# Minibinder mutations at the surface of CcmA

The target is the heme ABC exporter ATP-binding protein CcmA from Candidatus Paracaedibacteraceae.

Target sequence: MGDALISNPLLHINNLSVFRDDTPILIDLSLTIKSGDWVVIRGRNGCGKSTLLKTIVGLVQPTTGGISISDYAYLGHSNGLRDSMTVGQHLKFMANWFKEPLQSTPVDHLKDLYIHQLSAGLKRQLALSQFILCHRPLWIMDEPLDNLDTQSRDFFLSIMQNHIKKGGAILQTSHELIPMSGVKEFFLDQMK

Starting binder sequence: MTQEEKIERALEILDELKDMVNSESKDKQLKKELKEEAQELFEEIDRDDLMEYMEEYVKENGSGLRDSLLLLMVIGGLIDDIDD

The predicted pose of the binder on its target:
């Protein structure tokens, strides 16, 4: 019965509280993410969604409670791009960072452009391309599909769905409904 | 500054910004100055040197925390997001 293949959770949050200026931002929050879980944090702006992600990745210290987390890839509100690099240079750096061969991405045709030449939507596509290049089991994303046209949104949704199929997990924020079956919602507003 | 010194300074800035976030510091000018210094350092840090430094650090010290935070600084834009 103790199958060694029954893995630890990819993310485990135990009774997490975070206060700022004596104001509770997160109160007694628990969340477990396992292989195959696609979890969307929902709630109004200012309800603590970004604070939760920042706490999970270690920028914000919990006031109480604890977090255990596996290897992950992260996309925040900002794209994490350097305007002085070309698209190709960025993709090569990401592949090297994840120790993976460079793979085909939707922005390959732009490889010779400098990142400052990209529209907001193209910058977001470039930032999302890290998830094509990595093998990290947990993906943590803040509004990942913002600024994308319909075709690009559908493409990256398929990449995300394939990640789940392969036993990966996703934790993301979203104002919009994610039109995929099996997505679990975590309502931060209703935990006040 | 050597590549190693630039990397170590960038890690010090990350720690200072983390401390300011967690102490709820309201010194917006210092945060801005530290973020600008970190951004300049990242333009000057050779990416292969950074990867080599972090691999050696993890071998000697364990824990992926600094590896994760540097990745988040470089790739995820975490430093740009700190004030929000």
């Amino acid at each position: 019965m103790g199958d060694a293949l029954i893995s630890n959770p990819l993310l485990h949050i135990n009774n997490l509280s975070v206060f700022r200026d004596d104001t509770p931002i997160l109160i007694d929050l628990s969340l477990t993410i396992k292989s195959g879980d696609w979890v969307v944090i929902r709630g109004r702006n200012g309800c603590g969604k970004s604070t939760l992600l920042k706490t999970i990745v270690g920028l914000v210290q919990p006031t109480t409670g604890g977090i255990s987390i596996s290897d992950y890839a992260y996309l925040g509100h900002s794209n994490g791009l350097r305007d002085s690099m070309t698209v190709g240079q960025h993709l090569k750096f990401m592949a090297n960072w994840f120790k993976e061969p460079l793979q085909s991405t939707p922005v390959d045709h732009l490889k010779d452009l400098y990142i400052h030449q990209l529209s907001a939507g193209l910058k977001r596509q470039l930032a999302l391309s890290q998830f094509i290049l990595c093998h990290r089991p947990l993906w943590i994303m803040d509004e990942p599909l913002d600024n994308l046209d319909t075709q690009s949104r559908d493409f990256f949704l398929s990449i995300m769905q394939n990640h789940i199929k392969k036993g990966g997990a996703i934790l993301q924020t979203s104002h919009e409904l994610i039109p995929m079956s099996g997505v679990k919602e975590f309502f931060l507003d209703q935990m006040k | 500054m050597t590549q190693e010194e630039k990397i170590e300074r960038a890690l010090e800035i990350l720690d200072e910004l983390k401390d300011m976030v967690n102490s709820e510091s309201k010194d917006k000018q210092l945060k801005k100055e530290l973020k600008e210094e970190a951004q300049e350092l990242f333009e000057e840090i050779d990416r292969d040197d950074l990867m080599e430094y972090m691999e050696e650090y993890v071998k000697e010290n364990g824990s992926g925390l600094r590896d994760s935070l540097l990745l988040l600084m470089v790739i995820g834009g975490l430093i740009d997001d700190i004030d929000d």

All structures and changes in binding described here come from computation, not measurement.

## Around target S78, R82 and W97

Binder F42 rests on target R82, while binder D81 hydrogen-bonds to target K54, H77 and S78. Does F42E+D81T strengthen the binder's hold?

No, predicted binding gets weaker, and the starting design remains the running best. No reliable pose emerges. Losing either the aromatic ring or the aspartate's hydrogen bonds could be responsible.

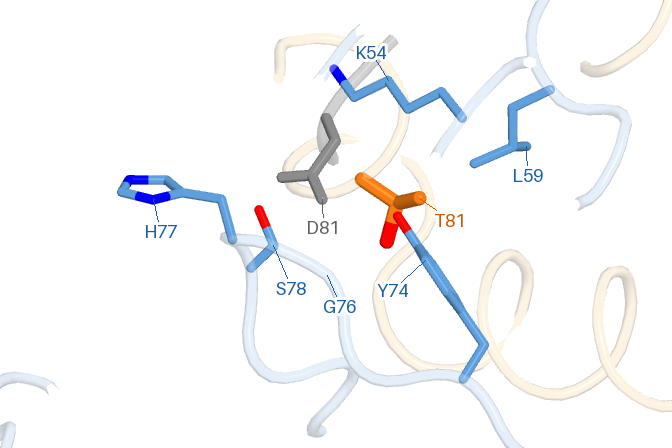
D81T near target K54, H77 and S78, with the old side chain gray, the new one orange and target residues blue. Only one of the repeated predictions is pictured each time, with dashes for its possible hydrogen bonds; the description keeps to bonds found in a majority of the models.

How does L71D, replacing a helix 4 leucine that grazes target Y72, change affinity?

It is predicted to lower it sharply and is set aside. The binder's placement becomes uncertain, and the leucine's slight contact does not explain so large a loss.

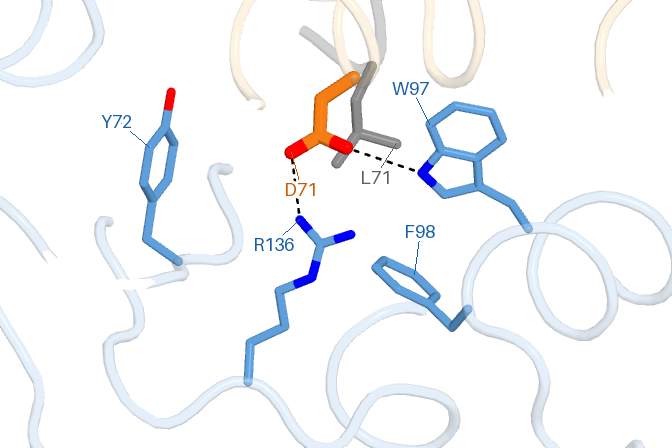
L71D beside target Y72, W97, F98 and R136.

Binder R47, in helix 3, touches target F93 and lies near the similarly charged target R82. Is R47E likely to gain or lose affinity?

Likely neither: predicted affinity holds, and R47 stays. The glutamate still touches target F93, and removing the like-charge pairing brings no evident net benefit.

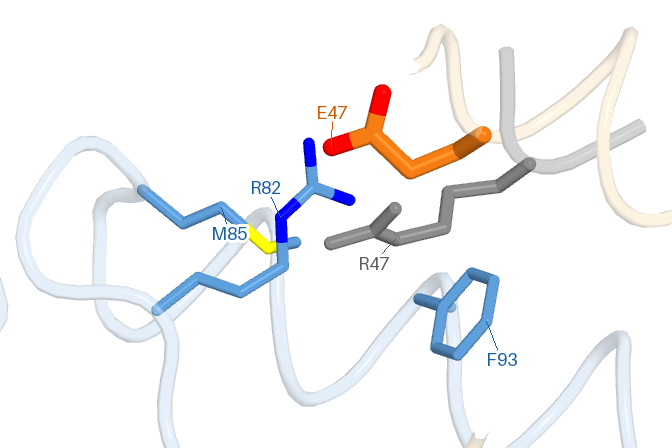
R47E with target R82, M85 and F93.

Binder Q39, in helix 2, has no lasting target contact, and binder L71 only brushes target Y72. True or false: would Q39I+L71D boost affinity?

True, predicted affinity goes up, and this candidate becomes the running best. Binder D71 hydrogen-bonds to target W97 and forms a salt bridge with target R136, both suitable partners for a carboxylate. Since L71D alone fares badly, its effect appears to depend on Q39I. The contacts do not show why, as binder I39 has no steady partner here.

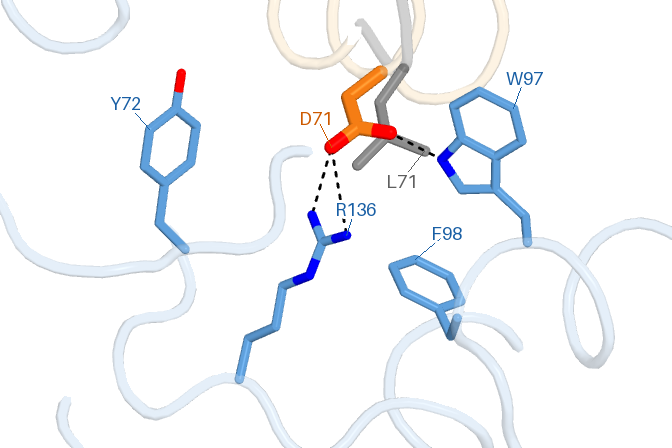
L71D, from Q39I+L71D, among target Y72, W97, F98 and R136.

## The binder's C-terminal end and helix 4

Binder D80, in helix 5, lies against target S78. Does D80L strengthen binding?

No, predicted binding gets much weaker, so D80 stays. With no dependable pose, one can only infer that leucine is a poor match for this polar spot.

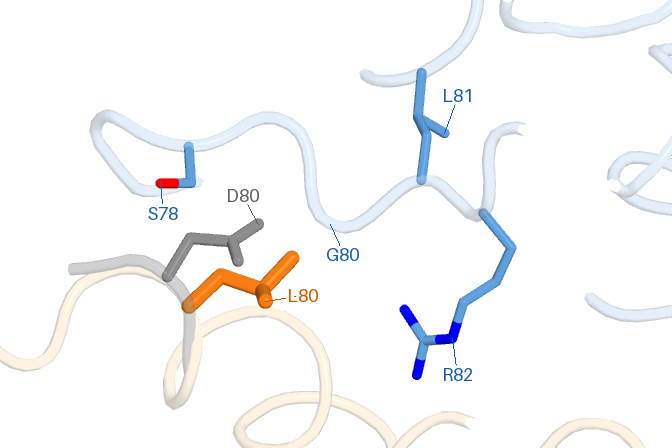
D80L near target S78, G80 and R82.

How does D83W, at a binder tail position with no regular target contact, change affinity?

The prediction is a steep drop, and the mutation is discarded. The complex is poorly defined, and no lost contact accounts for the result.

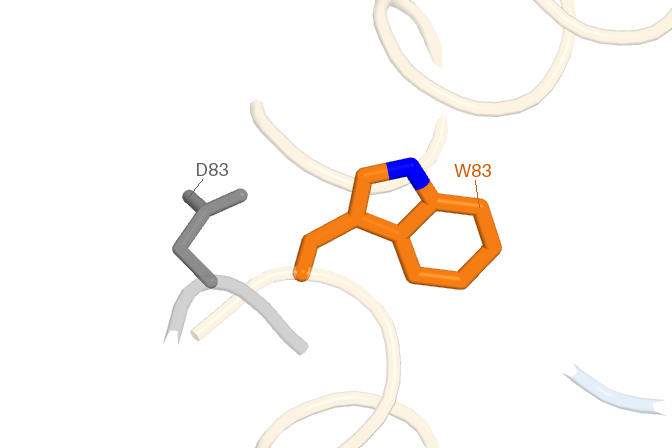
D83W, with no target residue near enough to draw.

Binder L70, in helix 4, leans on target W97. Is L70I likely to gain or lose affinity?

It is expected to lose a great deal, so leucine stays. No clear binding mode emerges. Isoleucine branches closer to the backbone, which may disturb the helix or its fit against the tryptophan.

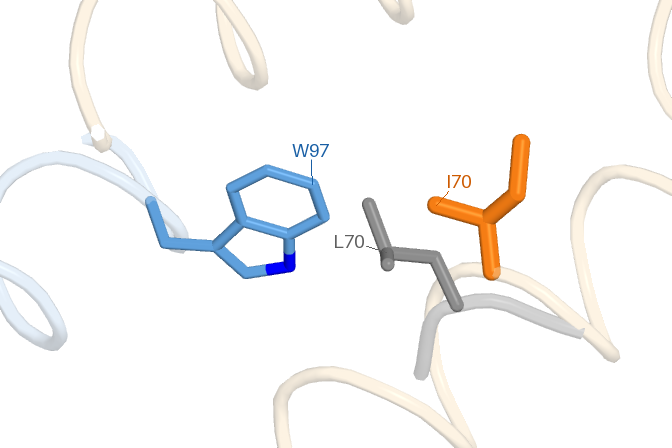
L70I next to target W97.

Binder I45, in a loop, has no steady target partner, and binder V74, in helix 4, just reaches target G80. Is it true that I45F+V74R would boost affinity?

False; computed affinity falls a long way, and neither mutation is kept. The pose is uncertain. A long, charged arginine may fit the interface badly, though the bulkier phenylalanine could also upset the binder's fold.

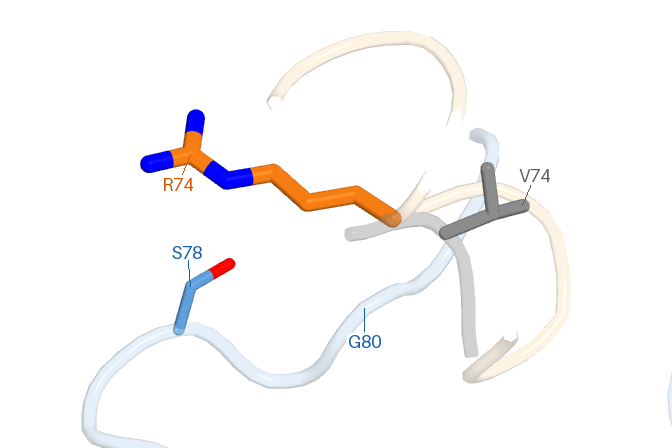
V74R near target S78 and G80.

In helix 4, L72 nestles against target V57, Y72 and Y74, and binder G76 shares a backbone hydrogen bond with target G76. Does L72V+G76L tighten the hold?

No, modelled binding is far weaker, and the pair is dropped. There is no trustworthy pose. A side chain in place of glycine might keep the backbones apart, but the valine's effect cannot be separated out.

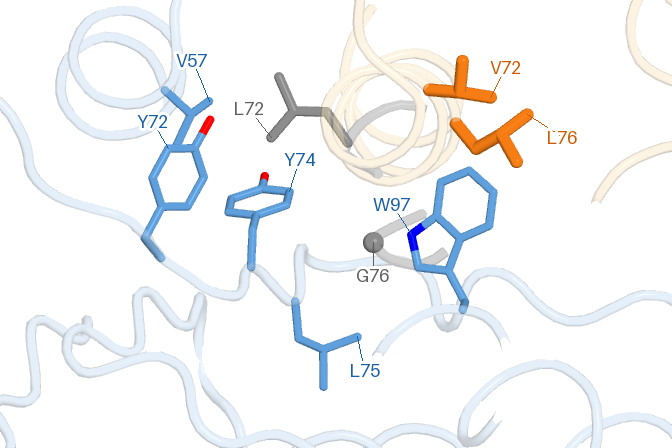
L72V+G76L laid onto the earlier pose, with target V57, Y72, Y74, L75 and W97.

Binder G77, in a loop, skims target S78, N79 and G80, while binder L78, in helix 5, contacts target K54, L59 and Y74. How does G77T+L78A change affinity?

It lowers predicted affinity greatly, leaving the running best unchanged. The binder finds no convincing placement. Threonine may strain the turn, alanine may give up useful hydrophobic contact, or both.

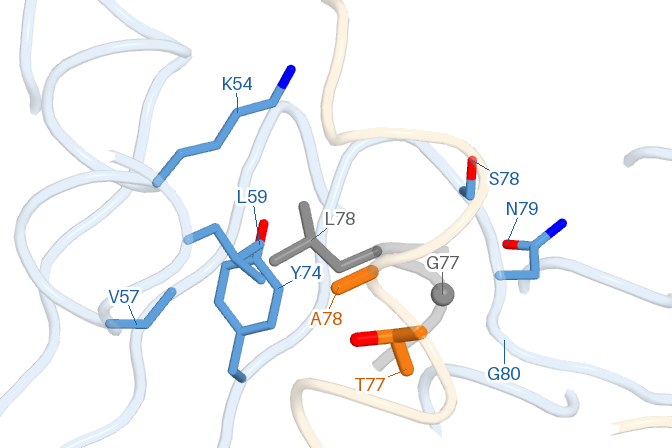
G77T+L78A with target K54, L59, Y74, S78 and G80.

Is L72A, which trims the binder leucine touching target V57, Y72 and Y74, likely to gain or lose affinity?

It is predicted to gain, and joins Q39I+L71D in the running best. Alanine retains only the contact with target Y74. Elsewhere, binder E55 forms a salt bridge with target K99, and binder E43 and R66 hydrogen-bond to the target backbone. The smaller side chain may let the binder settle more comfortably.

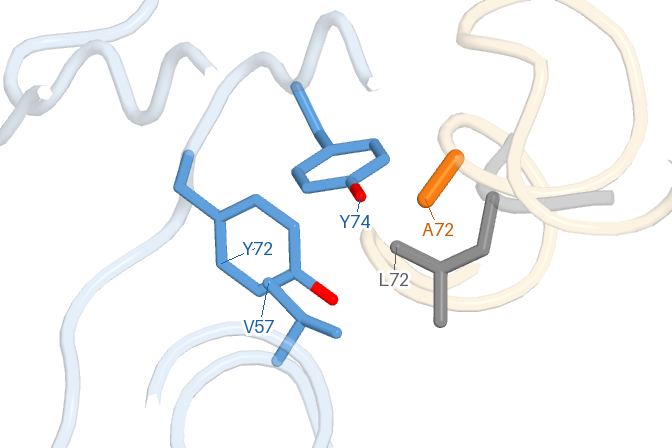
L72A facing target V57, Y72 and Y74.

## Helix 5 and the binder's loops

Binder D80 now forms a salt bridge with target R82 as well as touching target S78. True or false: would D80I boost affinity?

False; predicted affinity drops steeply, and D80 is retained. As with leucine, no reliable pose results, suggesting that these polar surroundings favor aspartate over a hydrophobic side chain.

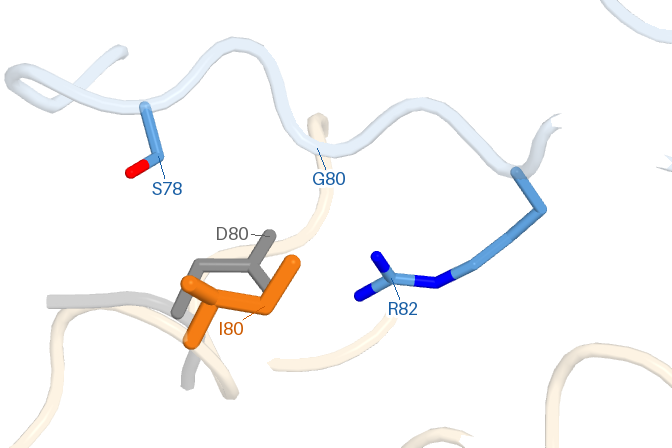
D80I laid onto the earlier pose, near target S78, G80 and R82.

Binder E24 sits in a loop near target D21, another negative charge, and binder G76 still bonds to the backbone of target G76. Does E24G+G76N strengthen binding?

No, binding is computed to be much weaker, and both mutations are left behind. The pose is unresolved. Both candidates that replace binder G76 fare badly, which fits a need for glycine, although neither changes it alone.

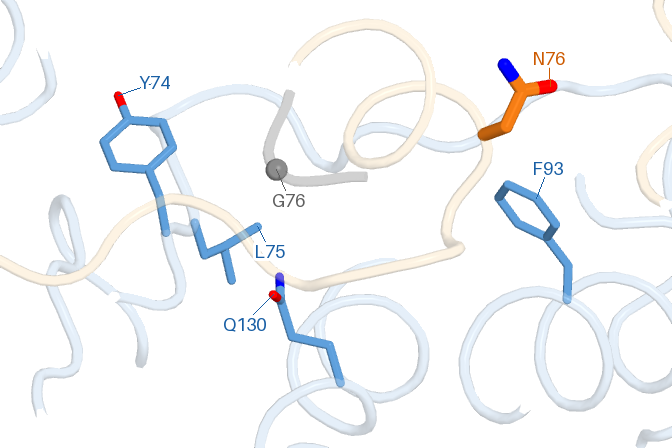
G76N laid onto the earlier pose, with target Y74, L75, F93 and Q130.

Binder loop residue R66 touches target W97 and hydrogen-bonds to its backbone, while binder L78 rests on target L59 and Y74. How does R66K+L78Y change affinity?

Predicted affinity is far lower, so the running best stands. The binder shifts: its K66 only grazes target K99, its Y78 touches target L59 but not Y74, and its N22 loses a hydrogen bond to target L59. The tyrosine may be too bulky, or lysine may be unable to stand in for arginine.

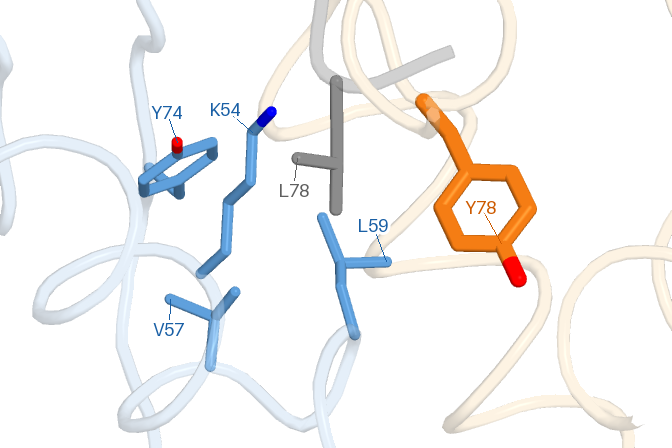
L78Y beside target K54, V57, L59 and Y74.

The binder's C-terminal residue, D84, makes only glancing contact with target K54. Is D84M likely to gain or lose affinity?

It is predicted to gain a great deal, and becomes the running best. Binder M84 lies against target H77, and its backbone hydrogen-bonds to target K54. A flexible, nonpolar side chain plausibly covers the histidine ring better than aspartate can. Binder I39 also reaches target R82 and binder R47 meets target W97, while binder E43 gives up some contacts.

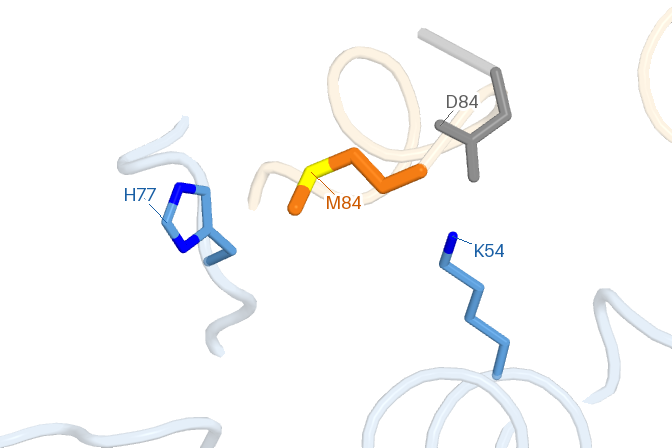
D84M near target K54 and H77, with the old binder laid onto the new pose.

## The whole interface

The best design overall carries Q39I+L71D+L72A+D84M. It has a confidently modelled interface and is predicted to bind far better than the start.

Final binder sequence: MTQEEKIERALEILDELKDMVNSESKDKQLKKELKEEAIELFEEIDRDDLMEYMEEYVKENGSGLRDSLLDAMVIGGLIDDIDM

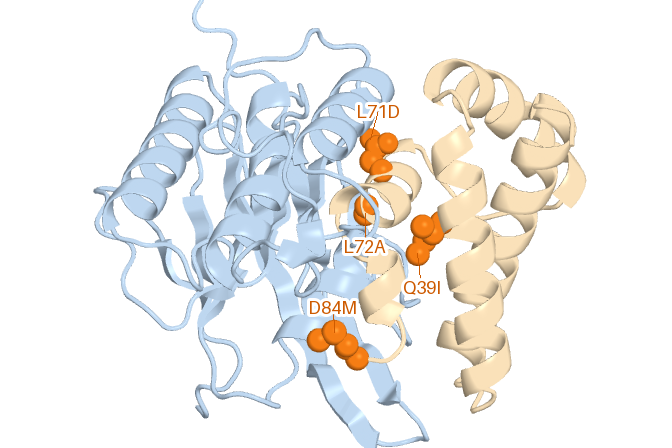
The final complex, with the target pale blue, the binder pale orange and side chains that differ from the start as orange spheres.

What does this target want from a binder? The predictions favor hydrophobic side chains around target F93 and W97, supplied by binder F42, L50, V74 and I75, and leucine at binder position 78 against target L59 and Y74. In helix 4, they favor a small alanine at 72, leucine over isoleucine at 70, and probably glycine at 76. Aspartate at binder position 71 pairs with target W97 and R136, but is favored only alongside binder I39.

Polar contacts flank this core: binder N22 bonds to the backbone of target L59 and Q61, and binder D81 to target K54, H77 and S78. Methionine is favored at binder position 84, against target H77.

The predictions argue against leucine or isoleucine at binder position 80 and tryptophan at 83. They also caution against replacing binder G76, G77, L78 or D81, or putting arginine at 74, though that evidence comes only from paired mutations.